# A minibinder against a clostridial MPN domain-containing protein

The target was an MPN domain-containing protein from Clostridia.

Target sequence: MEQEKNNKDFDSMKYLKSGERVSIVQIQMKRTGKSLCGVGPLNSPAAVKDMVQPIFDMSDREVFAVLSLDAKLLPVAFEVVAVGGIDRCIVDVPNIFKHAILSNASHVLCIHNHPSGDPTPSTEDLQITKRIKLAGDLLGISLIDHIVIGADTYYSFKERGGLKFQDQESEAA

Starting binder sequence: DLRGYRLAFQKDRRDPDTGEVVVFKFYIRRDDDSGIHRVVIRRGDDSLVMDMNRRETDALIRHLFRNFNVEDTPFDGEEYYR

Here is the predicted structure of the unmutated complex.
Amino acid sequence: MEQEKNNKDFDSMKYLKSGERVSIVQIQMKRTGKSLCGVGPLNSPAAVKDMVQPIFDMSDREVFAVLSLDAKLLPVAFEVVAVGGIDRCIVDVPNIFKHAILSNASHVLCIHNHPSGDPTPSTEDLQITKRIKLAGDLLGISLIDHIVIGADTYYSFKERGGLKFQDQESEAA
Amino acid sequence: DLRGYRLAFQKDRRDPDTGEVVVFKFYIRRDDDSGIHRVVIRRGDDSLVMDMNRRETDALIRHLFRNFNVEDTPFDGEEYYR
């Protein structure tokens, strides 16, 4: 858990003074002024983790984010769509895709962190991943991976075969 | 349940895995008090519900038009905006 970051922010909290800024990080379809540095094609879960790691290093809470990608799999936007309490995020699947649609994305890649440092998905993580996958299939905006970031590790649903919800016979209808 | 919804958009698409023609249907319900459209997207038994304002709905329509064949995704929404 990133207790030291929380304590610094809390200890320095004041009334907003001229020239001081405290970002409200609730993304409501607005640009934040922050950017991620491009690192080339996103050809592995490790490459994605390396690109987005600085965003998650700043949080002691679960943060769920969506990386929107164009048809060439190049990033076009990065949006934080939920910030959880100490023990879980609450993710609104329709909201993920509203952000993707507004960014003209053809694909999405979901990322969230576990402040505990253990990237093993919870049952809730499995369920939300399935819902996101199905919604993306309906909209034609493919979920290409869901990455859970731990301390110096990650879990990729794609690497572990966890995105196979659509290749079972339940999808034949 | 689609009571109060109108079909805004329909598209037929051949499933690349099975060869079957699958119908995508987009239903919109307009809430005049809030200006929010409830959009329901269906493909067989699967559905997605989104509450969207006008800007978001316009973006969705452009997304569908851009990413599907024009003949597959005609928008006929005049009955929905009476």

Every structure and every effect on binding described here was predicted by computation, not measured.

## Strand 2 and an outlying loop

Round 1 introduced K25R in the binder's strand 2 and P74E in a loop, and predicted affinity rose. Neither position held a steady contact with the target before or after, so the contacts did not explain the gain. Both mutations were kept, and this design became the reference, the standard for comparison until something outranked it.

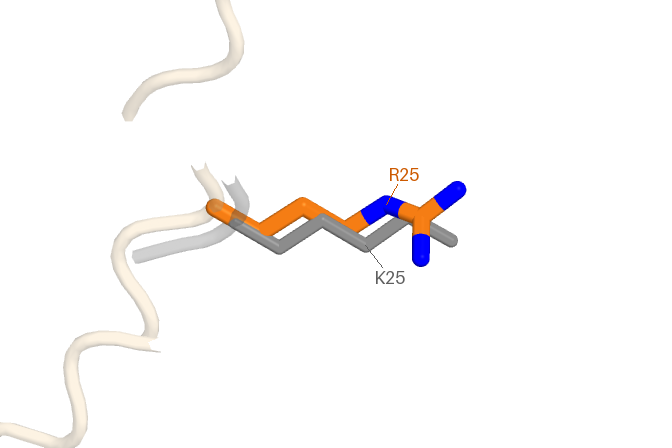
K25R, with the old binder laid onto the new pose and no target residue near enough to draw; close-ups show old side chains in gray, new ones in orange and target residues in blue. In every panel, a dashed line is a polar contact in that particular model; the description keeps to bonds found in a majority of the models.

## Helix 1

Round 2 paired L60Q with R66E, both in helix 1, and scored far below the reference. L60 had rested against target I101, while R66 had only grazed target N104. The variant had no reliable docked position. A polar glutamine would be a poor partner for isoleucine, though the charge reversal at 66 may also have mattered.

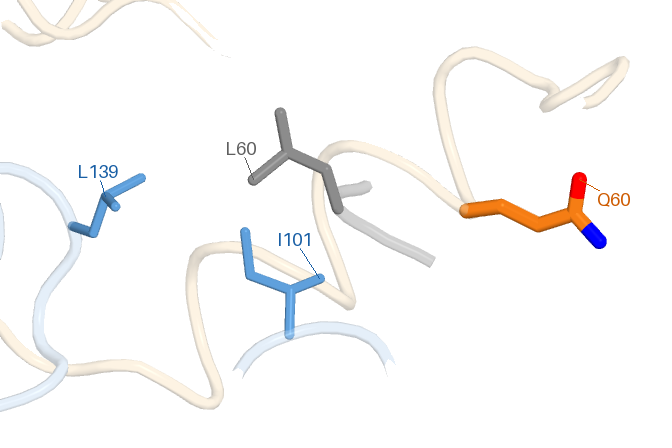
L60Q near target I101 and L139, with the variant laid onto the earlier pose.

With E56Y and H63N in round 3, computed binding went down sharply. E56 had lain against target K98 and L102, forming a salt bridge with the lysine. H63 had hydrogen-bonded to the backbone of target L139 and leaned on target I141. The variant could not be placed with confidence. Tyrosine cannot supply the negative charge, and asparagine has less reach than histidine, so either could have been responsible.

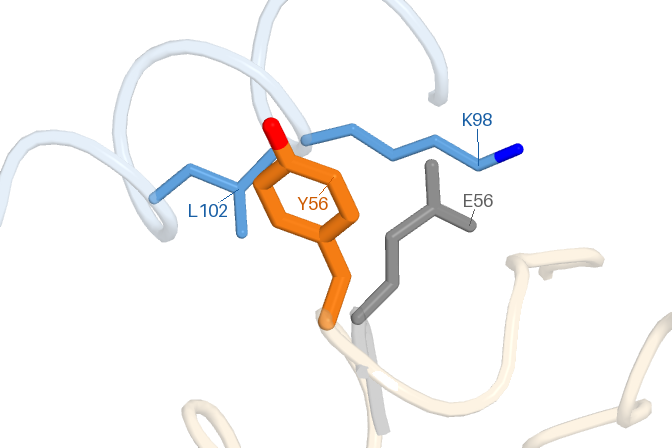
E56Y beside target K98 and L102, with the variant laid onto the earlier pose.

## The sheet and the neighbouring helix

Round 4, I41F in strand 3 with M52I in strand 4, ranked worse. In the reference, I41 touched target L138 and M52 lay along target K98. The variant's pose was uncertain. Both replacements were hydrophobic, which suggested a problem of shape: phenylalanine is bulkier than isoleucine, and isoleucine branches where methionine is slim.

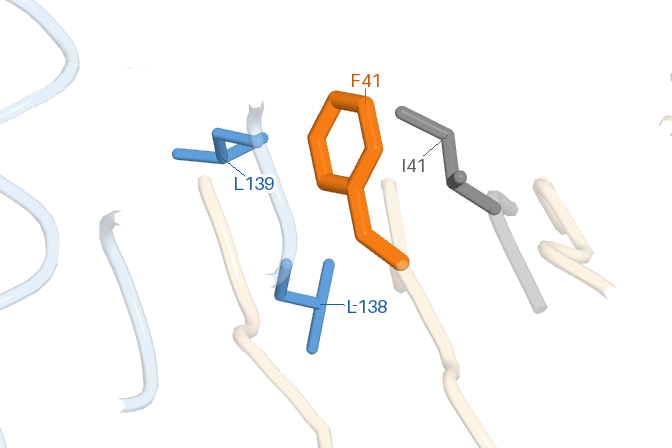
I41F next to target L138 and L139.

Round 5 combined L48M in strand 4 with R66K in helix 1 and gave a poorer predicted binder. L48 had nestled against target A135 and L139, and R66 had brushed target N104. Both mutations were conservative, preserving hydrophobicity and positive charge respectively, yet no dependable pose emerged to show which had hurt.

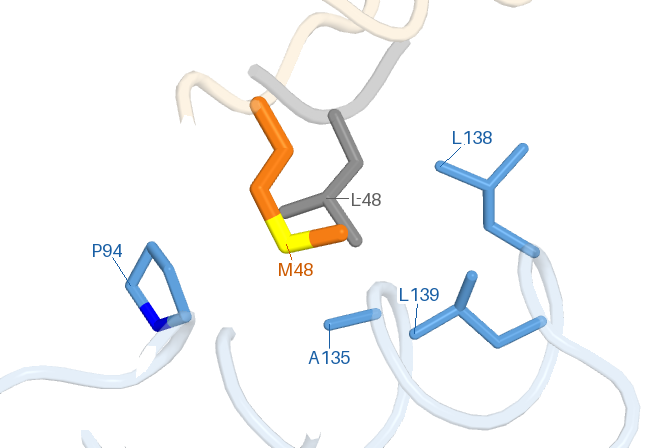
L48M among target P94, A135, L138 and L139.

Predicted affinity fell steeply in round 6, with M50Q in strand 4 and N67D in helix 1. M50 had covered target P94, F97 and K98, whereas N67 had scarcely reached target G140. The variant found no convincing placement. Putting an amide on a largely nonpolar patch was a plausible cause, although the new charge at 67 could not be excluded.

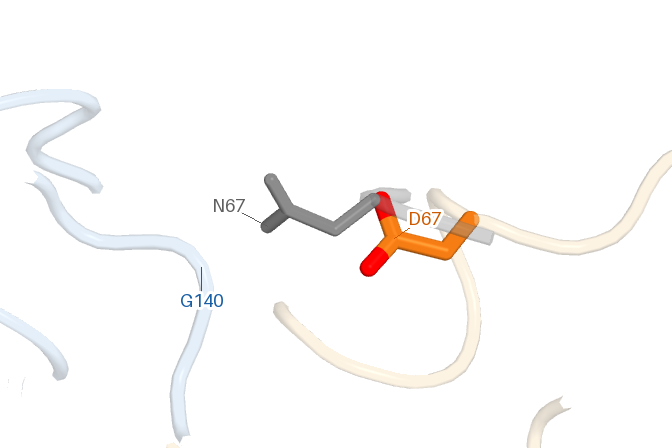
N67D near target G140, with the variant laid onto the earlier pose.

## Around target L138 and L139

Round 7 made a single mutation, F24H in strand 2, and computed binding went up substantially. F24 had simply pressed against target L138. Histidine kept that contact and added a hydrogen bond to the same residue's backbone. The pose shifted, and binder M50 lost touch with target K98. The gain belonged to this one mutation, probably because histidine offers both a flat ring for packing and nitrogens for hydrogen bonding. The variant became the reference.

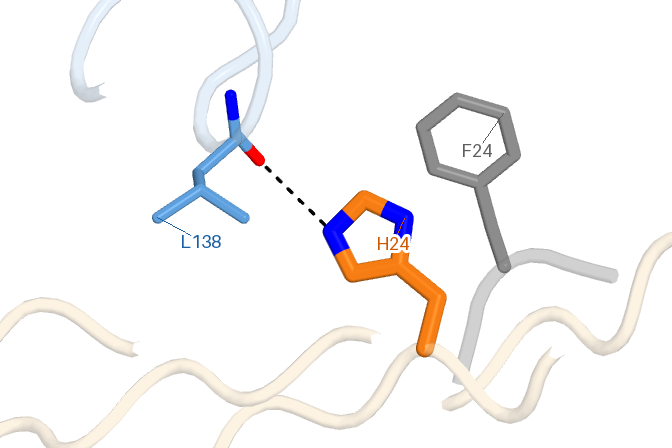
F24H against target L138.

Round 8 brought R43F in strand 3 together with L48I, and ranked far worse. R43 had contacted target D137 and L138; phenylalanine kept L138 but traded the aspartate for target L134. At 48, isoleucine kept target A135 but exchanged L139 for P94. In the shifted pose, H24 lost its hydrogen bond and binder D46 left target L134 and L138. The new hydrophobic contacts apparently did not make up for those losses.

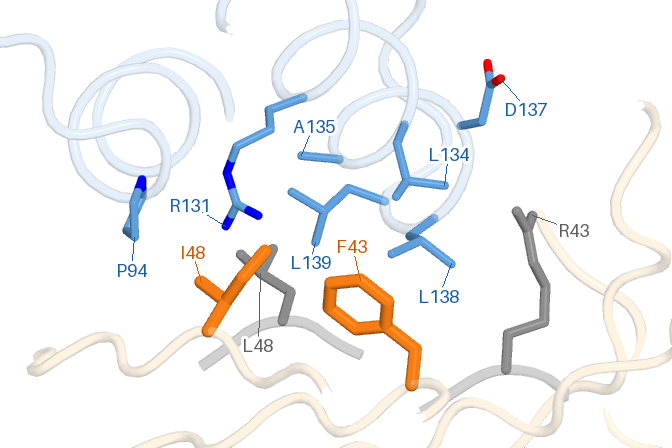
L48I and R43F with target P94, R131, L134, A135, D137, L138 and L139.

In round 9, A8P in strand 1 and R30I in a loop produced a much poorer predicted binder. Neither site had a steady target contact in either design, but the pose moved. Binder D46 lost target L134 and L138, M50 lost target L139, and L48 picked up target P94. Proline lacks the backbone NH used in strand pairing, so it may have distorted the sheet that presents these residues.

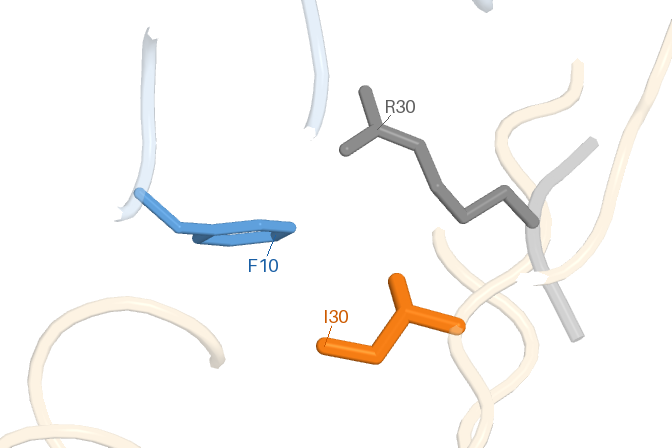
R30I and target F10, with the old binder laid onto the new pose.

Round 10 tested L48I with D51E, both in strand 4, and predicted affinity fell a long way. Isoleucine again swapped target L139 for P94 while retaining A135. E51 preserved the hydrogen bond that D51 had made through its backbone to target K98. As the pose shifted, binder D46 came off target L138 and M50 off target L139. The repeated loss of L139 at position 48 suggested that leucine's branching fitted better, although L48I was never tested alone.

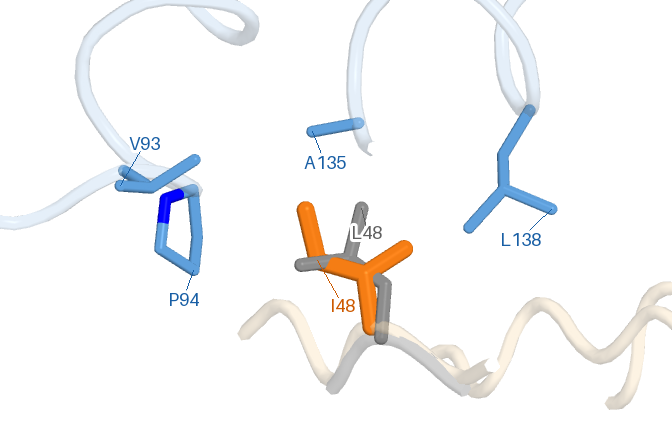
L48I near target V93, P94, A135 and L138, with the old binder laid onto the new pose.

The round 11 variant, F26W in strand 2 plus H63M in helix 1, scored far below the reference. F26 had sat against target L139, but the larger tryptophan only skimmed target L138. M63 touched target L139 and I141 without histidine's hydrogen bond to the L139 backbone. Binder M52 also parted from target K98. Together with round 3, this hinted that position 63 needed a hydrogen-bonding group with the right reach.

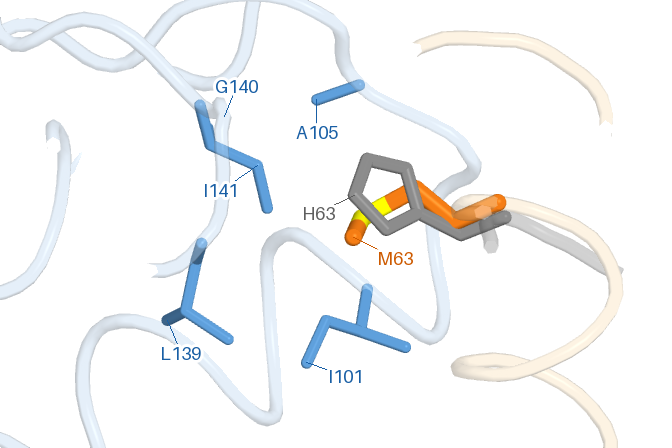
H63M among target I101, A105, L139, G140 and I141.

Round 12 carried I41K and R66Y, and computed binding went down heavily. In this reference, I41 contacted target L138 and L139, and R66 hydrogen-bonded to target N104. No trustworthy pose was obtained for the variant. Lysine would bring a charge to two leucines, which is likely to be costly, and tyrosine might not reproduce arginine's hydrogen bond.

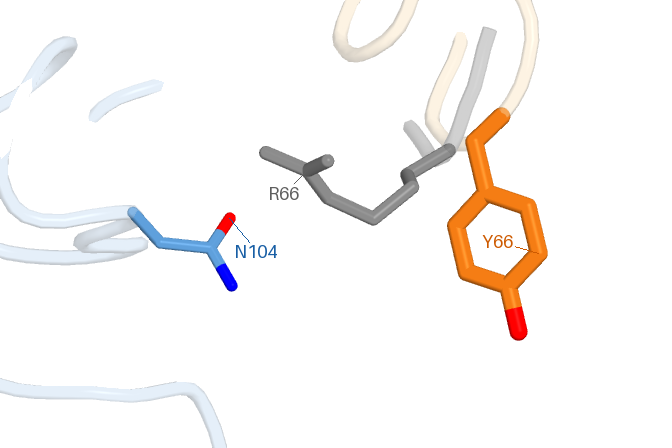
R66Y beside target N104, with the variant laid onto the earlier pose.

## Strands 3 and 4

L48H and M52L, in round 13, ranked far worse. L48 had been seated on target A135 and L139, and M52 on target K98; the variant's placement was unresolved. Histidine's polar ring may have lacked a hydrogen-bond partner between those nonpolar side chains, unlike at position 24. Leucine at 52, like isoleucine earlier, also replaced a flexible chain with a branched one.

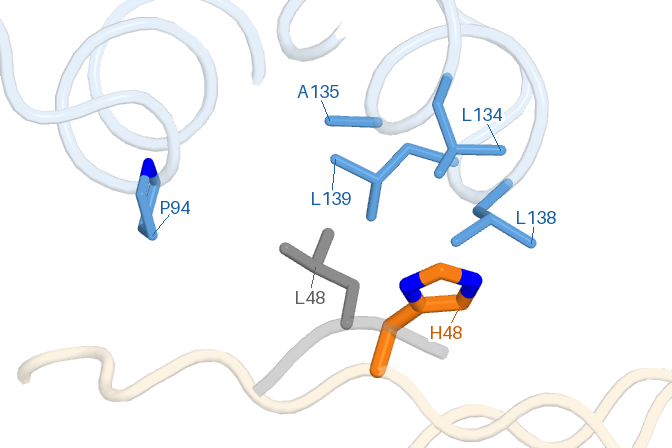
L48H with target P94, L134, A135, L138 and L139, the variant laid onto the earlier pose.

Round 14 joined R43N to V49I in strand 4, and predicted affinity fell markedly. The shorter asparagine still touched target L138 but no longer reached target D137. Position 49 only grazed target P94 with either side chain, and binder M50 regained target K98. Both replacements of R43 had now given up D137, suggesting that arginine's length and positive charge suited this acidic spot.

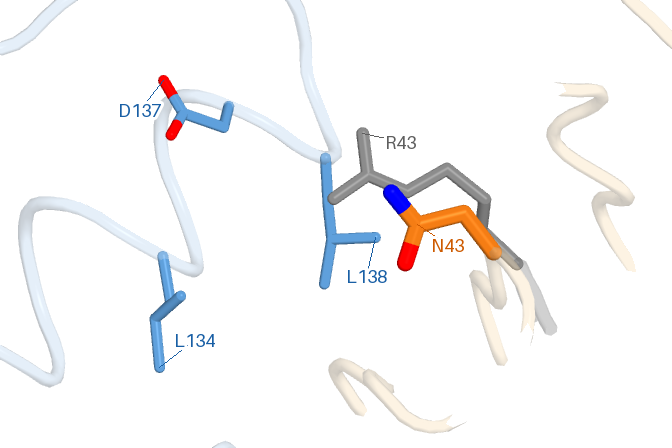
R43N near target L134, D137 and L138.

## The periphery and position 51

Round 15 introduced R13Y in strand 1 and R54E in helix 1, and yielded a better predicted binder. The pose shifted, but neither position had a steady target contact before or after. The mutations made the binder more negative overall, though the contacts offered no explanation for the gain. Both were carried forward in the new reference.

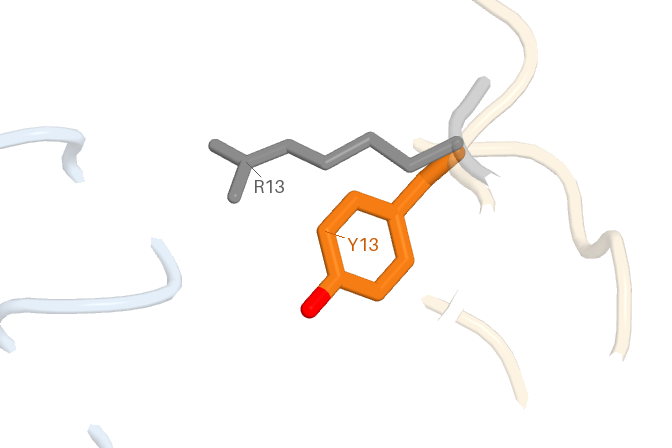
R13Y, with the old binder laid onto the new pose and no target residue near enough to draw.

With K11L in strand 1 and D51N, round 16 scored far below that reference. Position 11 stayed without a steady target contact, and N51 kept the backbone hydrogen bond to target K98. However, the pose moved: binder H24 lost its hydrogen bond to target L138, F26 left target L139, and M50 replaced M52 against target K98. Removing a negative charge near that lysine may have contributed, but charge alone could not also explain round 10, where glutamate retained it.

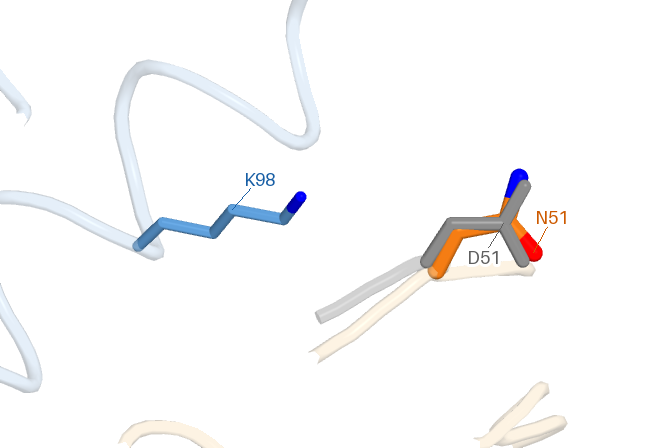
D51N beside target K98.

Round 17 made two loop mutations, E74N and R82Y, and computed binding stayed about level. Position 74 had no steady target contact either way. R82 had just brushed target N43, and tyrosine made no lasting contact. Despite a shift in pose, little seemed to depend on these side chains, and the reference was retained.

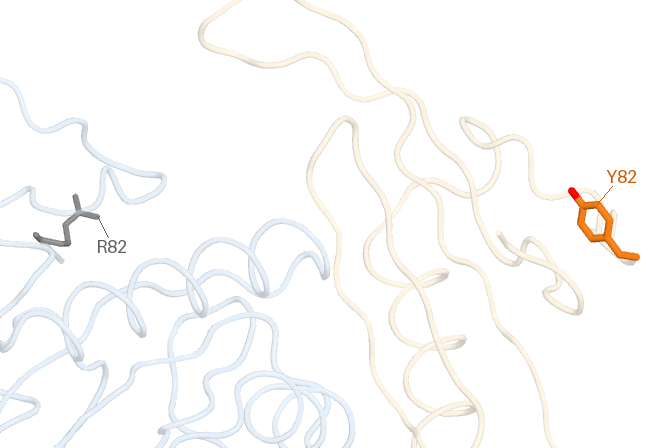
R82Y, with the old binder laid onto the new pose and no target residue near enough to draw.

## What this target wants from a binder

The best design was the one from round 15, carrying R13Y, F24H, K25R, R54E and P74E. It ranked far better than the start, and its interface was predicted with confidence.

Final binder sequence: DLRGYRLAFQKDYRDPDTGEVVVHRFYIRRDDDSGIHRVVIRRGDDSLVMDMNERETDALIRHLFRNFNVEDTEFDGEEYYR

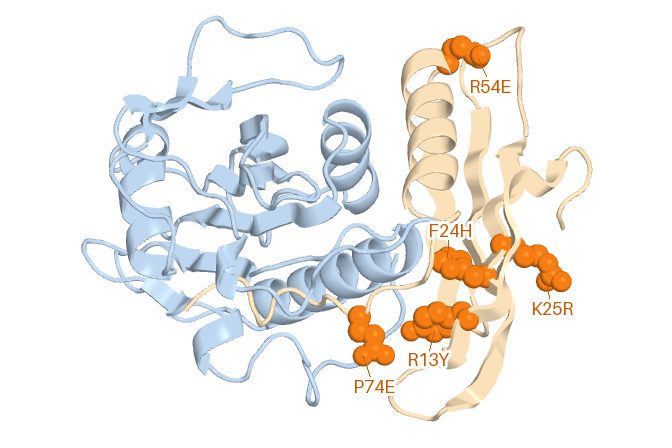
The final complex, with the target pale blue, the binder pale orange and side chains that differ from the start as orange spheres.

The predictions favored nonpolar cover for target A135, L138 and L139, supplied by binder F26, I41, L48 and M50, with L60 on target I101. They also favored hydrogen bonds to the target's backbone around that patch: binder H24 to L138, H63 to L139 and, in the final model, R43 to D137. Histidine at 24 had the firmest support, since all other mutations came in pairs.

Around target K98, the favored designs kept a flexible methionine at binder position 52 and acidic residues at 51 and 56, while binder R66 offered a hydrogen bond to target N104. Binder aromatics extended the interface, with F68 on target L139, F75 on L73, Y80 on L109 and I144, and Y81 hydrogen-bonding to D145. These were never mutated, so their importance was untested.

The predictions argued against polar or charged side chains at binder positions 41, 48, 50 and 60, larger rings at 26 and 41, replacing R43 or H63, and, more tentatively, proline in strand 1. Even similar hydrophobic residues at 48 and 52 appeared only in poorer predicted binders, so the safer course was to preserve side-chain shape along with chemistry.